A tyrosine on a helix of the target, an archaeal ATP-binding protein, marks this binding site. Beside it, a leucine and a methionine form a nonpolar patch bordered by lysines.

Target sequence: MKIIFIRGLPGTGKTAVAEILKTKLPNSELISVDNFKLKSMSKGKDFKTAKNFAYNETLKKLYKFNLMKKDYCIVEELICEEEFLKKLYEFINKTNADHYWFRVMRKLKDLLEVESKRDRKIKNTVEDFNKLKEDTEALKIQGEYLIKNDDLDLTANKILNFLR

Starting binder, a helical miniprotein of 77 residues: MDFDIDESLYSEEELEVFRELRDALRRGGDDEKLVEKVREGFKEGRYSPRFREKFFEIAETSEELDDKFFEVAKDLA

Predicted complex (target, then binder):
């Protein structure tokens, strides 16, 4: 199985890129880690508990997709925590899975514009985005390919060409 | 819970597993004999890709079976 990790800040379009890849890759699965966080928090769990639930659910799906002999798995998340990265590499080493890291980026101005248009009570500030950027950059991932996402289809095609 | 399968798509061994899975779900998901039977079938490569996908889709409807078959998937990795 080949695992495609896509990380990036809110508003970079990482989810949309991952969805395009899912439609183009045969025998593939998509894991959107934030959906598990939202499910846990909707049951009244605190953020730390919701993260641990989401990481465990992601690993459960990875092991199941490996046993199902899926050819591709796309994992999209912020991925700025060393504990989660360690668990992902435990899976990779145990299964000998091929893996690829992509960081999808956009200018802070564009992220703030997207955030201003969202229908949410709590919105990311400049300070929130700078903190998330710092946390993301502090986690060094060897071989991570950086992509400026100016066009969703072009970004998806760059990733697909990298897999060939 | 109940689920529908197209029996023409599966082997007799696979259909027997689906019948046992249905019974396990009706009993609340605790069936050690089913878990070991399915572990052996996965380990020996006796299940088709179509069966593997449908099996996990159904098993995931029970938290207990989901956890047990995650342990199977982890052990066989």
């Amino acid at each position: 199985m080949k695992i495609i990790f896509i990380r990036g800040l809110p508003g970079t379009g990482k989810t949309a890129v991952a969805e395009i890849l899912k439609t183009k890759l045969p025998n593939s699965e998509l894991i959107s880690v934030d959906n598990f966080k939202l499910k846990s928090m909707s049951k009244g769990k605190d953020f730390k508990t919701a993260k641990n639930f989401a990481y465990n659910e992601t690993l459960k799906k990875l092991y199941k997709f490996n046993l199902m002999k899926k050819d591709y798995c796309i994992v999209e998340e912020l991925i700025c925590e060393e504990e989660f990265l360690k668990k992902l590499y435990e899976f990779i080493n145990k299964t000998n899975a091929d893996h690829y890291w992509f960081r999808v980026m956009r200018k802070l101005k564009d992220l703030l514009e997207v955030e201003s248009k969202r229908d949410r009570k709590i919105k990311n500030t400049v300070e929130d985005f700078n903190k998330l950027k710092e946390d993301t950059e502090a986690l060094k991932i060897q071989g991570e390919y950086l992509i400026k996402n100016d066009d969703l289809d072009l970004t998806a095609n760059k990733i697909l060409n990298f897999l060939r | 819970m109940d689920f529908d399968i197209d029996e023409s798509l599966y082997s007799e061994e696979e259909l027997e597993v689906f019948r046992e899975l249905r019974d396990a779900l009706r009993r609340g998901g605790d069936d050690e004999k089913l878990v070991e039977k399915v572990r052996e079938g996965f380990k020996e490569g006796r299940y088709s890709p179509r069966f593997r996908e449908k099996f996990f889709e159904i098993a995931e409807t029970s938290e207990e079976l989901d956890d047990k078959f995650f342990e199977v998937a982890k052990d066989l990795a």

All structures and binding effects here are model predictions, and experiments might show something different.

At the start, the binder's Phe42, Phe56, Phe70 and Ala73 help cover the patch formed by target Tyr63, Leu67 and Met68. Around them, binder Glu53, Glu60, Asp66 and Asp67 pair with target lysines. Each variant is made from the best design so far, called the parent, and compared with it.

## Variant 1: Asp66Asn

With the parent as the baseline, Asp66Asn lowers predicted affinity for the target. Asp66, on the binder's fourth helix, forms salt bridges with target Lys60 and Lys64, whereas asparagine keeps only a hydrogen bond to Lys64. The amide is similar in size, so the likely cost is charge given up with nothing to replace it.

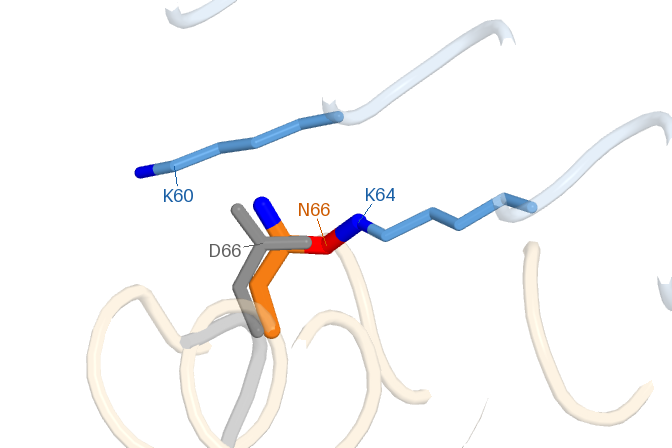
Asp66Asn, with the old side chain in gray, the new one in orange, and target Lys60 and Lys64 in blue. Here and below, any dashes link polar atoms that lie close in one sampled model; the text goes by what most predictions agree on, which may be fewer bonds.

## Variant 2: Ile58Met and Lys74Glu

The complex formed with the binder bearing Ile58Met and Lys74Glu is likely looser than with the parent. Binder position 58, in the third helix, has no lasting contact with the target in either form. At 74, in the fourth, glutamate preserves lysine's contact with target Tyr63 and its backbone hydrogen bond to target Lys94. The contacts do not explain the loss, and neither substitution can be singled out.

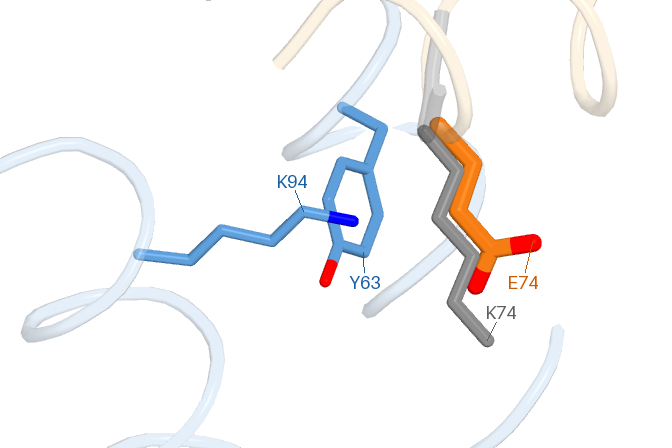
Lys74Glu beside target Tyr63 and Lys94.

## Variant 3: Lys74Arg

Following Lys74Arg, the modelled complex is about equally stable. Arginine, like lysine, is long and positively charged, and it engages target Tyr63 and Lys94 in the same way. The parent keeps its lysine.

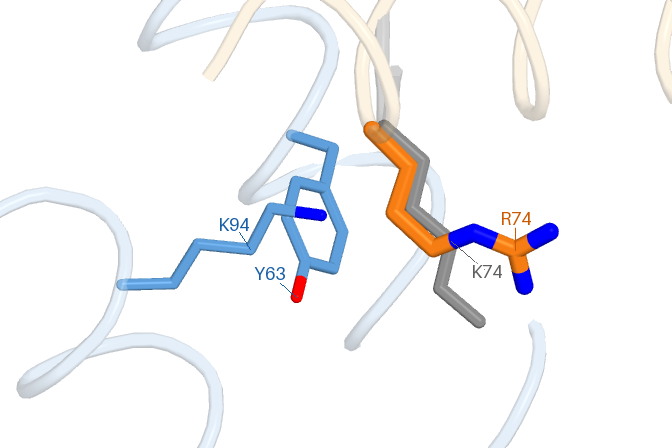
Lys74Arg beside target Tyr63 and Lys94.

## Variant 4: Phe56Asp and Phe70Ser

If the binder is given Phe56Asp and Phe70Ser, it will likely bind the target far worse. In the parent, Phe56 of the third helix rests against target Lys64, Leu67 and Met68, while Phe70 of the fourth meets target Lys60 and Tyr63. The variant cannot be placed reliably on the target. A carboxylate facing nonpolar side chains is a plausible cause, since burying a charge is costly, but the two substitutions are not separated here.

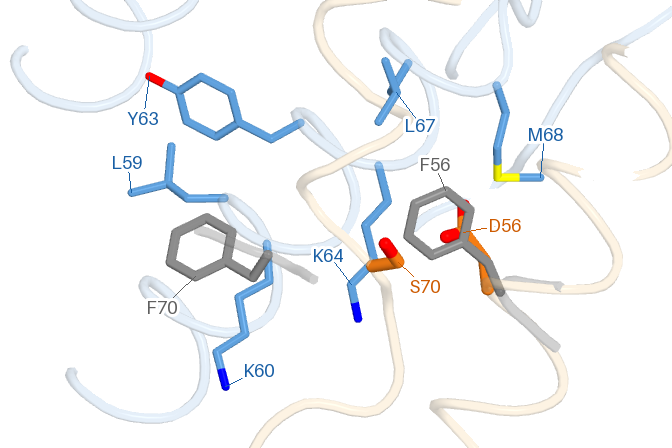
Phe56Asp and Phe70Ser laid onto the parent's pose, with target Leu59, Lys60, Tyr63, Lys64, Leu67 and Met68.

## Variant 5: Leu76Met

With Leu76Met, the predicted association with the target seems to deteriorate. Both side chains reach from the end of the binder's fourth helix to target Leu67, so the contacts offer no clear explanation. Perhaps the more flexible methionine pays more to settle into place.

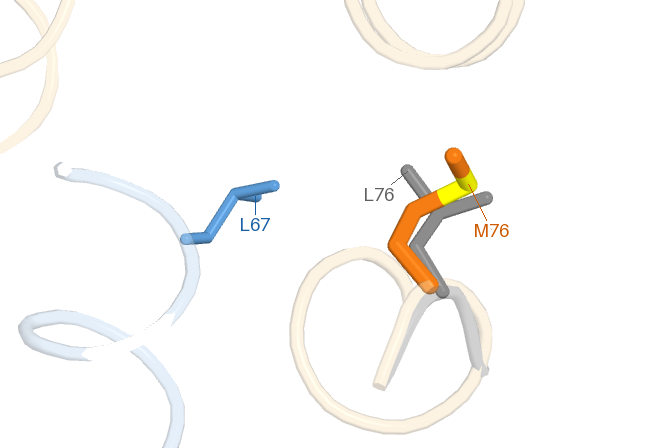
Leu76Met beside target Leu67.

## Variant 6: Lys74Phe

Relative to the parent, Lys74Phe sharply lowers predicted affinity. Binder Lys74 lies along target Tyr63 and makes a backbone hydrogen bond to target Lys94; with phenylalanine, no dependable binding arrangement emerges. A rigid ring may not fit where a slender, flexible chain does.

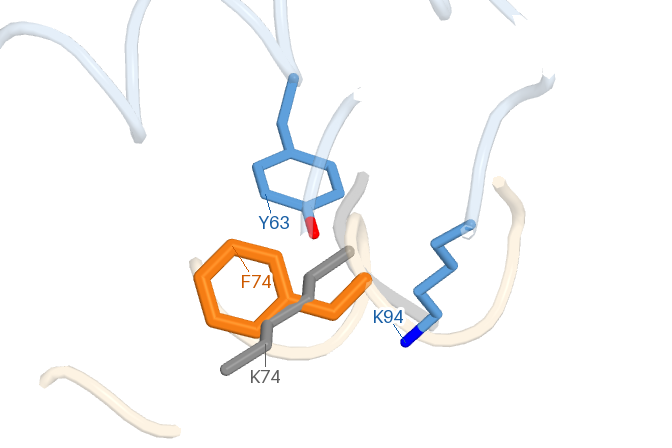
Lys74Phe with target Tyr63 and Lys94.

## Variant 7: Ala77Tyr

The binder bearing Ala77Tyr likely forms a much looser complex than the parent does. Ala77, the binder's last residue, sits just beyond the fourth helix and touches target Tyr63 and Lys94. Tyrosine keeps these partners, reaches target Leu67 and Thr95, and hydrogen-bonds to target Asn66. Binder Phe70 also gains contact with target Leu59. These additions do not explain the large loss, and they show that a more extensive interface need not be a better one.

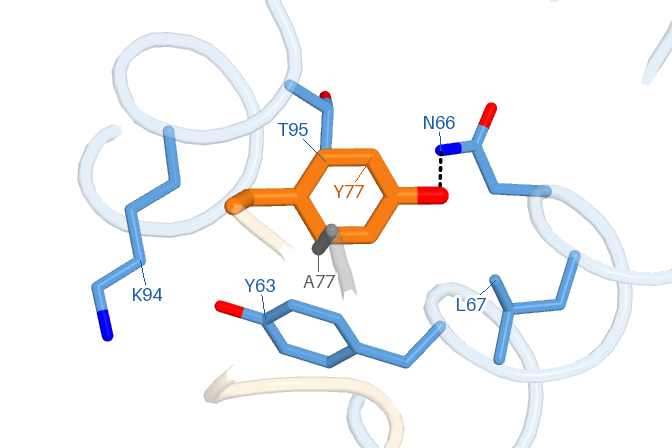
Ala77Tyr among target Tyr63, Asn66, Leu67, Lys94 and Thr95.

## Variant 8: Glu60Gln

Following Glu60Gln, the complex is predicted to be far less stable. Glu60, on the binder's third helix, forms a salt bridge with target Lys64. Glutamine has nearly the same shape but no charge, and the binder's position on the target becomes uncertain. This suggests that the charge pair helps anchor the helix. The starting design is still the parent.

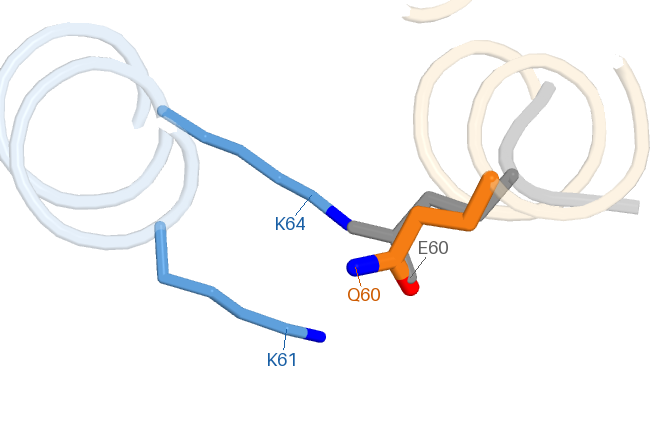
Glu60Gln with target Lys61 and Lys64.

## Variant 9: Phe70Ala

Given Phe70Ala, the binder will likely bind the target better. The phenylalanine contacts target Lys60 and Tyr63, while alanine contacts Lys60 and Lys64. Other parts of the binder's fourth helix adjust: Ala73 gains target Lys64, Leu76 leaves target Leu67, and Asp67 comes near the similarly charged target Glu57. Removing the ring may let the helix seat more comfortably, outweighing those last two changes. This variant becomes the parent.

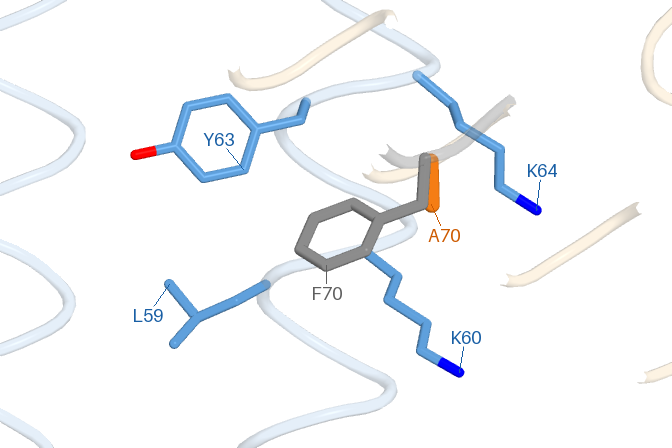
Phe70Ala with target Leu59, Lys60, Tyr63 and Lys64.

## Variant 10: Arg52Met

With Arg52Met, the modelled association seems to improve. Arg52, on the binder's third helix, hydrogen-bonds to the backbone of target Leu67 and touches target Met68 and Lys69, bringing its positive charge close to that lysine's. Methionine instead lies against Leu67 and Met68. Relief of repulsion and a better nonpolar match probably outweigh the loss of arginine's hydrogen bond and of the backbone bond from binder Lys74 to target Lys94. Arg52Met is carried forward with Phe70Ala.

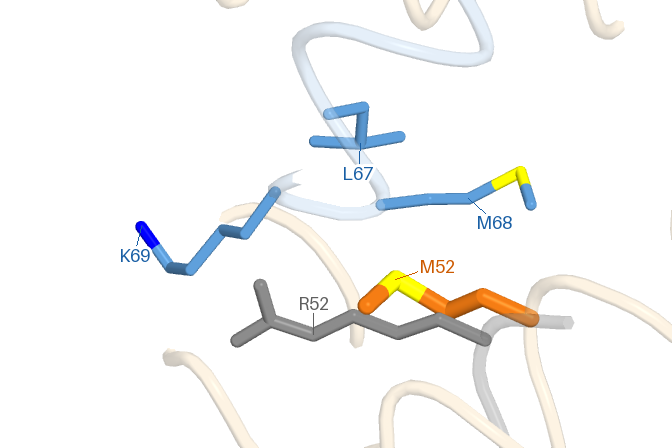
Arg52Met beside target Leu67, Met68 and Lys69.

## Variant 11: Asp66Asn

Against this new parent, Asp66Asn lowers computed affinity. Binder Asp66 now lies near target Glu57, so removing its charge could ease some repulsion. However, the salt bridges to target Lys60 and Lys64 again give way to a hydrogen bond with Lys64, and binder Met52 loses touch with target Leu67. The lost attraction apparently matters more.

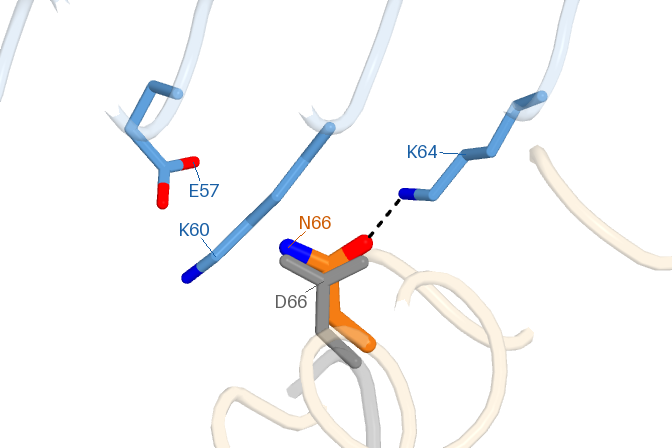
Asp66Asn with target Glu57, Lys60 and Lys64.

## Variant 12: Arg22Gln and Asp66Asn

The complex with the binder bearing Arg22Gln and Asp66Asn is likely looser than with the parent. Position 22, on the binder's first helix, makes no consistent target contact before or after. Asn66 again trades salt bridges for a hydrogen bond to target Lys64, and binder Met52 again leaves target Leu67. Asp66Asn alone is unfavorable in this parent, and Arg22Gln does not rescue it.

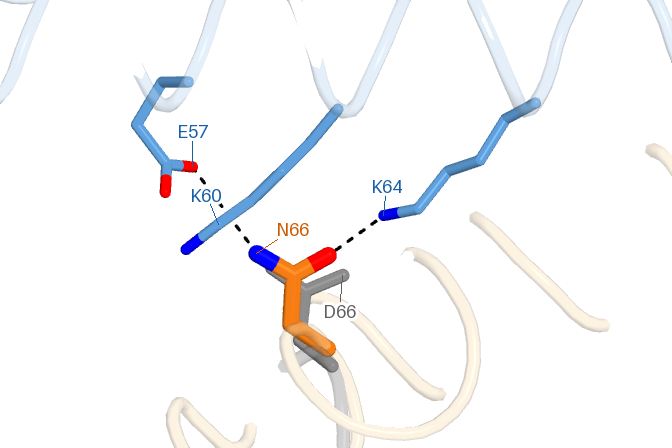
Asp66Asn in this variant, with target Glu57, Lys60 and Lys64.

## Variant 13: Met52Leu and Asp66Trp

Following Met52Leu and Asp66Trp, the modelled complex is more stable. Binder Leu52 keeps methionine's contact with target Met68 but not with Leu67. Trp66 gives up aspartate's salt bridges, lies against target Lys60, Lys61 and Lys64, and hydrogen-bonds to target Glu57. Elsewhere, binder Glu63 gains a salt bridge with target Lys43.

Lysine has a long hydrocarbon stem that can support an aromatic ring, and tryptophan's ring NH can donate a hydrogen bond to a carboxylate. Tryptophan may therefore repay the lost charge in a way that asparagine cannot. Neither substitution is tested alone, so the gain belongs to the pair, and both enter the parent.

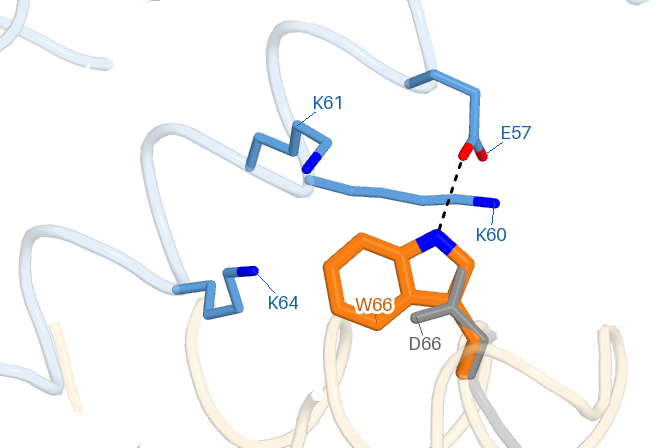
Asp66Trp with target Glu57, Lys60, Lys61 and Lys64.

## Variant 14: Phe56Lys

If the binder is given Phe56Lys, it will likely bind far worse. The ring that covers target Lys64, Leu67 and Met68 is gone, and no trustworthy bound structure results. Lysine would bring a charge onto nonpolar surface, next to another lysine. Together with the earlier variant containing Phe56Asp, this suggests that charge of either sign suits the position poorly.

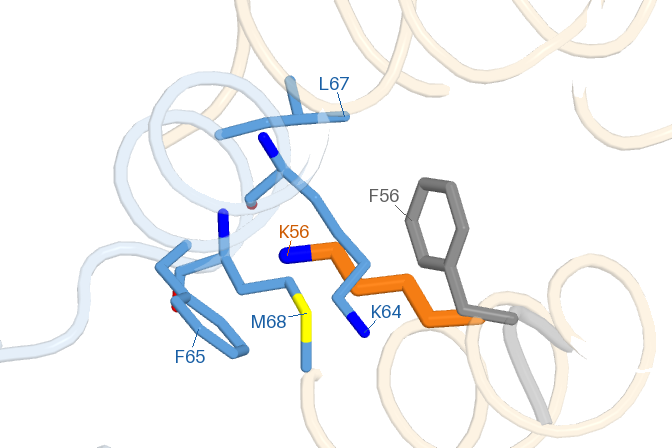
Phe56Lys laid onto the parent's pose, with target Lys64, Phe65, Leu67 and Met68.

## Variant 15: Lys74Met

With Lys74Met, the predicted association seems to hold. Methionine maintains lysine's contact with target Tyr63 and restores the backbone hydrogen bond to target Lys94, with no clear net gain. A flexible chain thus appears more important here than a positive charge. The parent is unchanged.

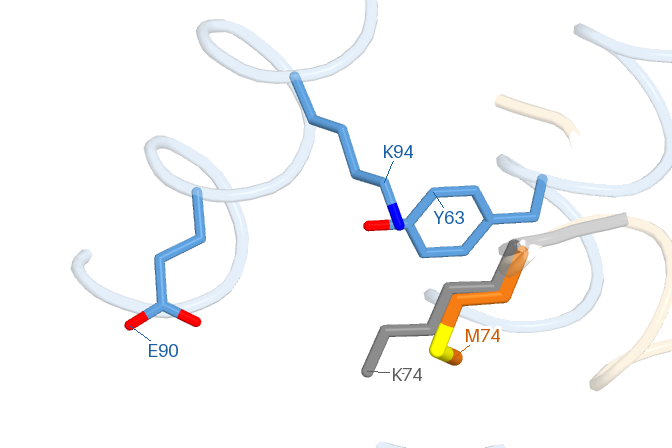
Lys74Met with target Tyr63, Glu90 and Lys94.

## Variant 16: Leu52Val and Lys74Leu

With the parent as the baseline, Leu52Val and Lys74Leu together lower predicted affinity. Binder position 52 still touches target Met68, and 74 still touches target Tyr63, so the contacts leave the loss unexplained. Valine's shorter reach or leucine's branching could contribute, and neither substitution is kept.

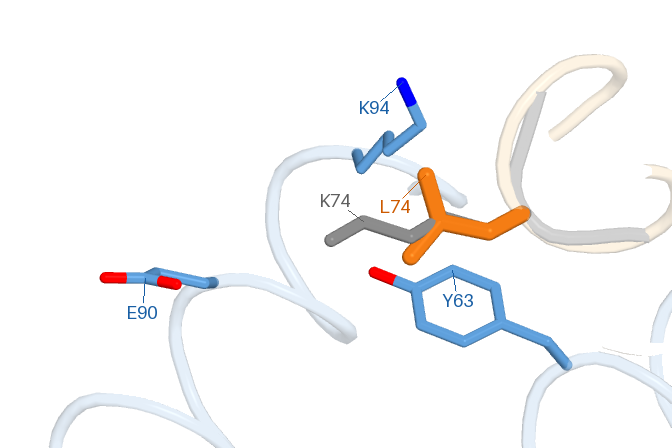
Lys74Leu with target Tyr63, Glu90 and Lys94.

## What this target wants from a binder

The best design overall is variant 13, which carries Arg52Leu, Asp66Trp and Phe70Ala relative to the start and is predicted to bind far better than the starting design.

Final sequence: MDFDIDESLYSEEELEVFRELRDALRRGGDDEKLVEKVREGFKEGRYSPRFLEKFFEIAETSEELWDKFAEVAKDLA

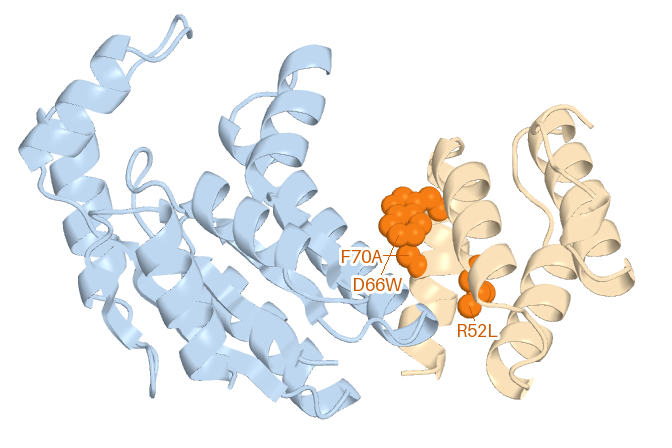
The final complex, with the target in pale blue, the binder in pale orange, and side chains that differ from the start as orange spheres.

The predictions favor nonpolar cover for target Leu67 and Met68, with phenylalanine at binder position 56 and leucine or methionine at 52. Binder Phe42 and Ala73 also meet Leu67, though neither is varied. Around this patch, the predictions favor acidic partners for the target's lysines, notably binder Glu60, which pairs with Lys61 and Lys64 in the final complex. Binder Glu53, Glu63 and Asp67, all untested, pair with target Lys70, Lys43 and Lys60, respectively.

Along the binder's fourth helix, the favored choices are tryptophan at 66 (in company with Leu52), alanine at 70, and a long, flexible lysine, arginine or methionine at 74. Leucine at 76 and the terminal alanine at 77 are preferred to the replacements tried.

The predictions argue against a charge at binder position 56, against swapping the acids at 60 or 66 for their amides, and against aromatic bulk at 70, 74 or 77, where smaller or more flexible side chains appear to suit the surface around target Tyr63.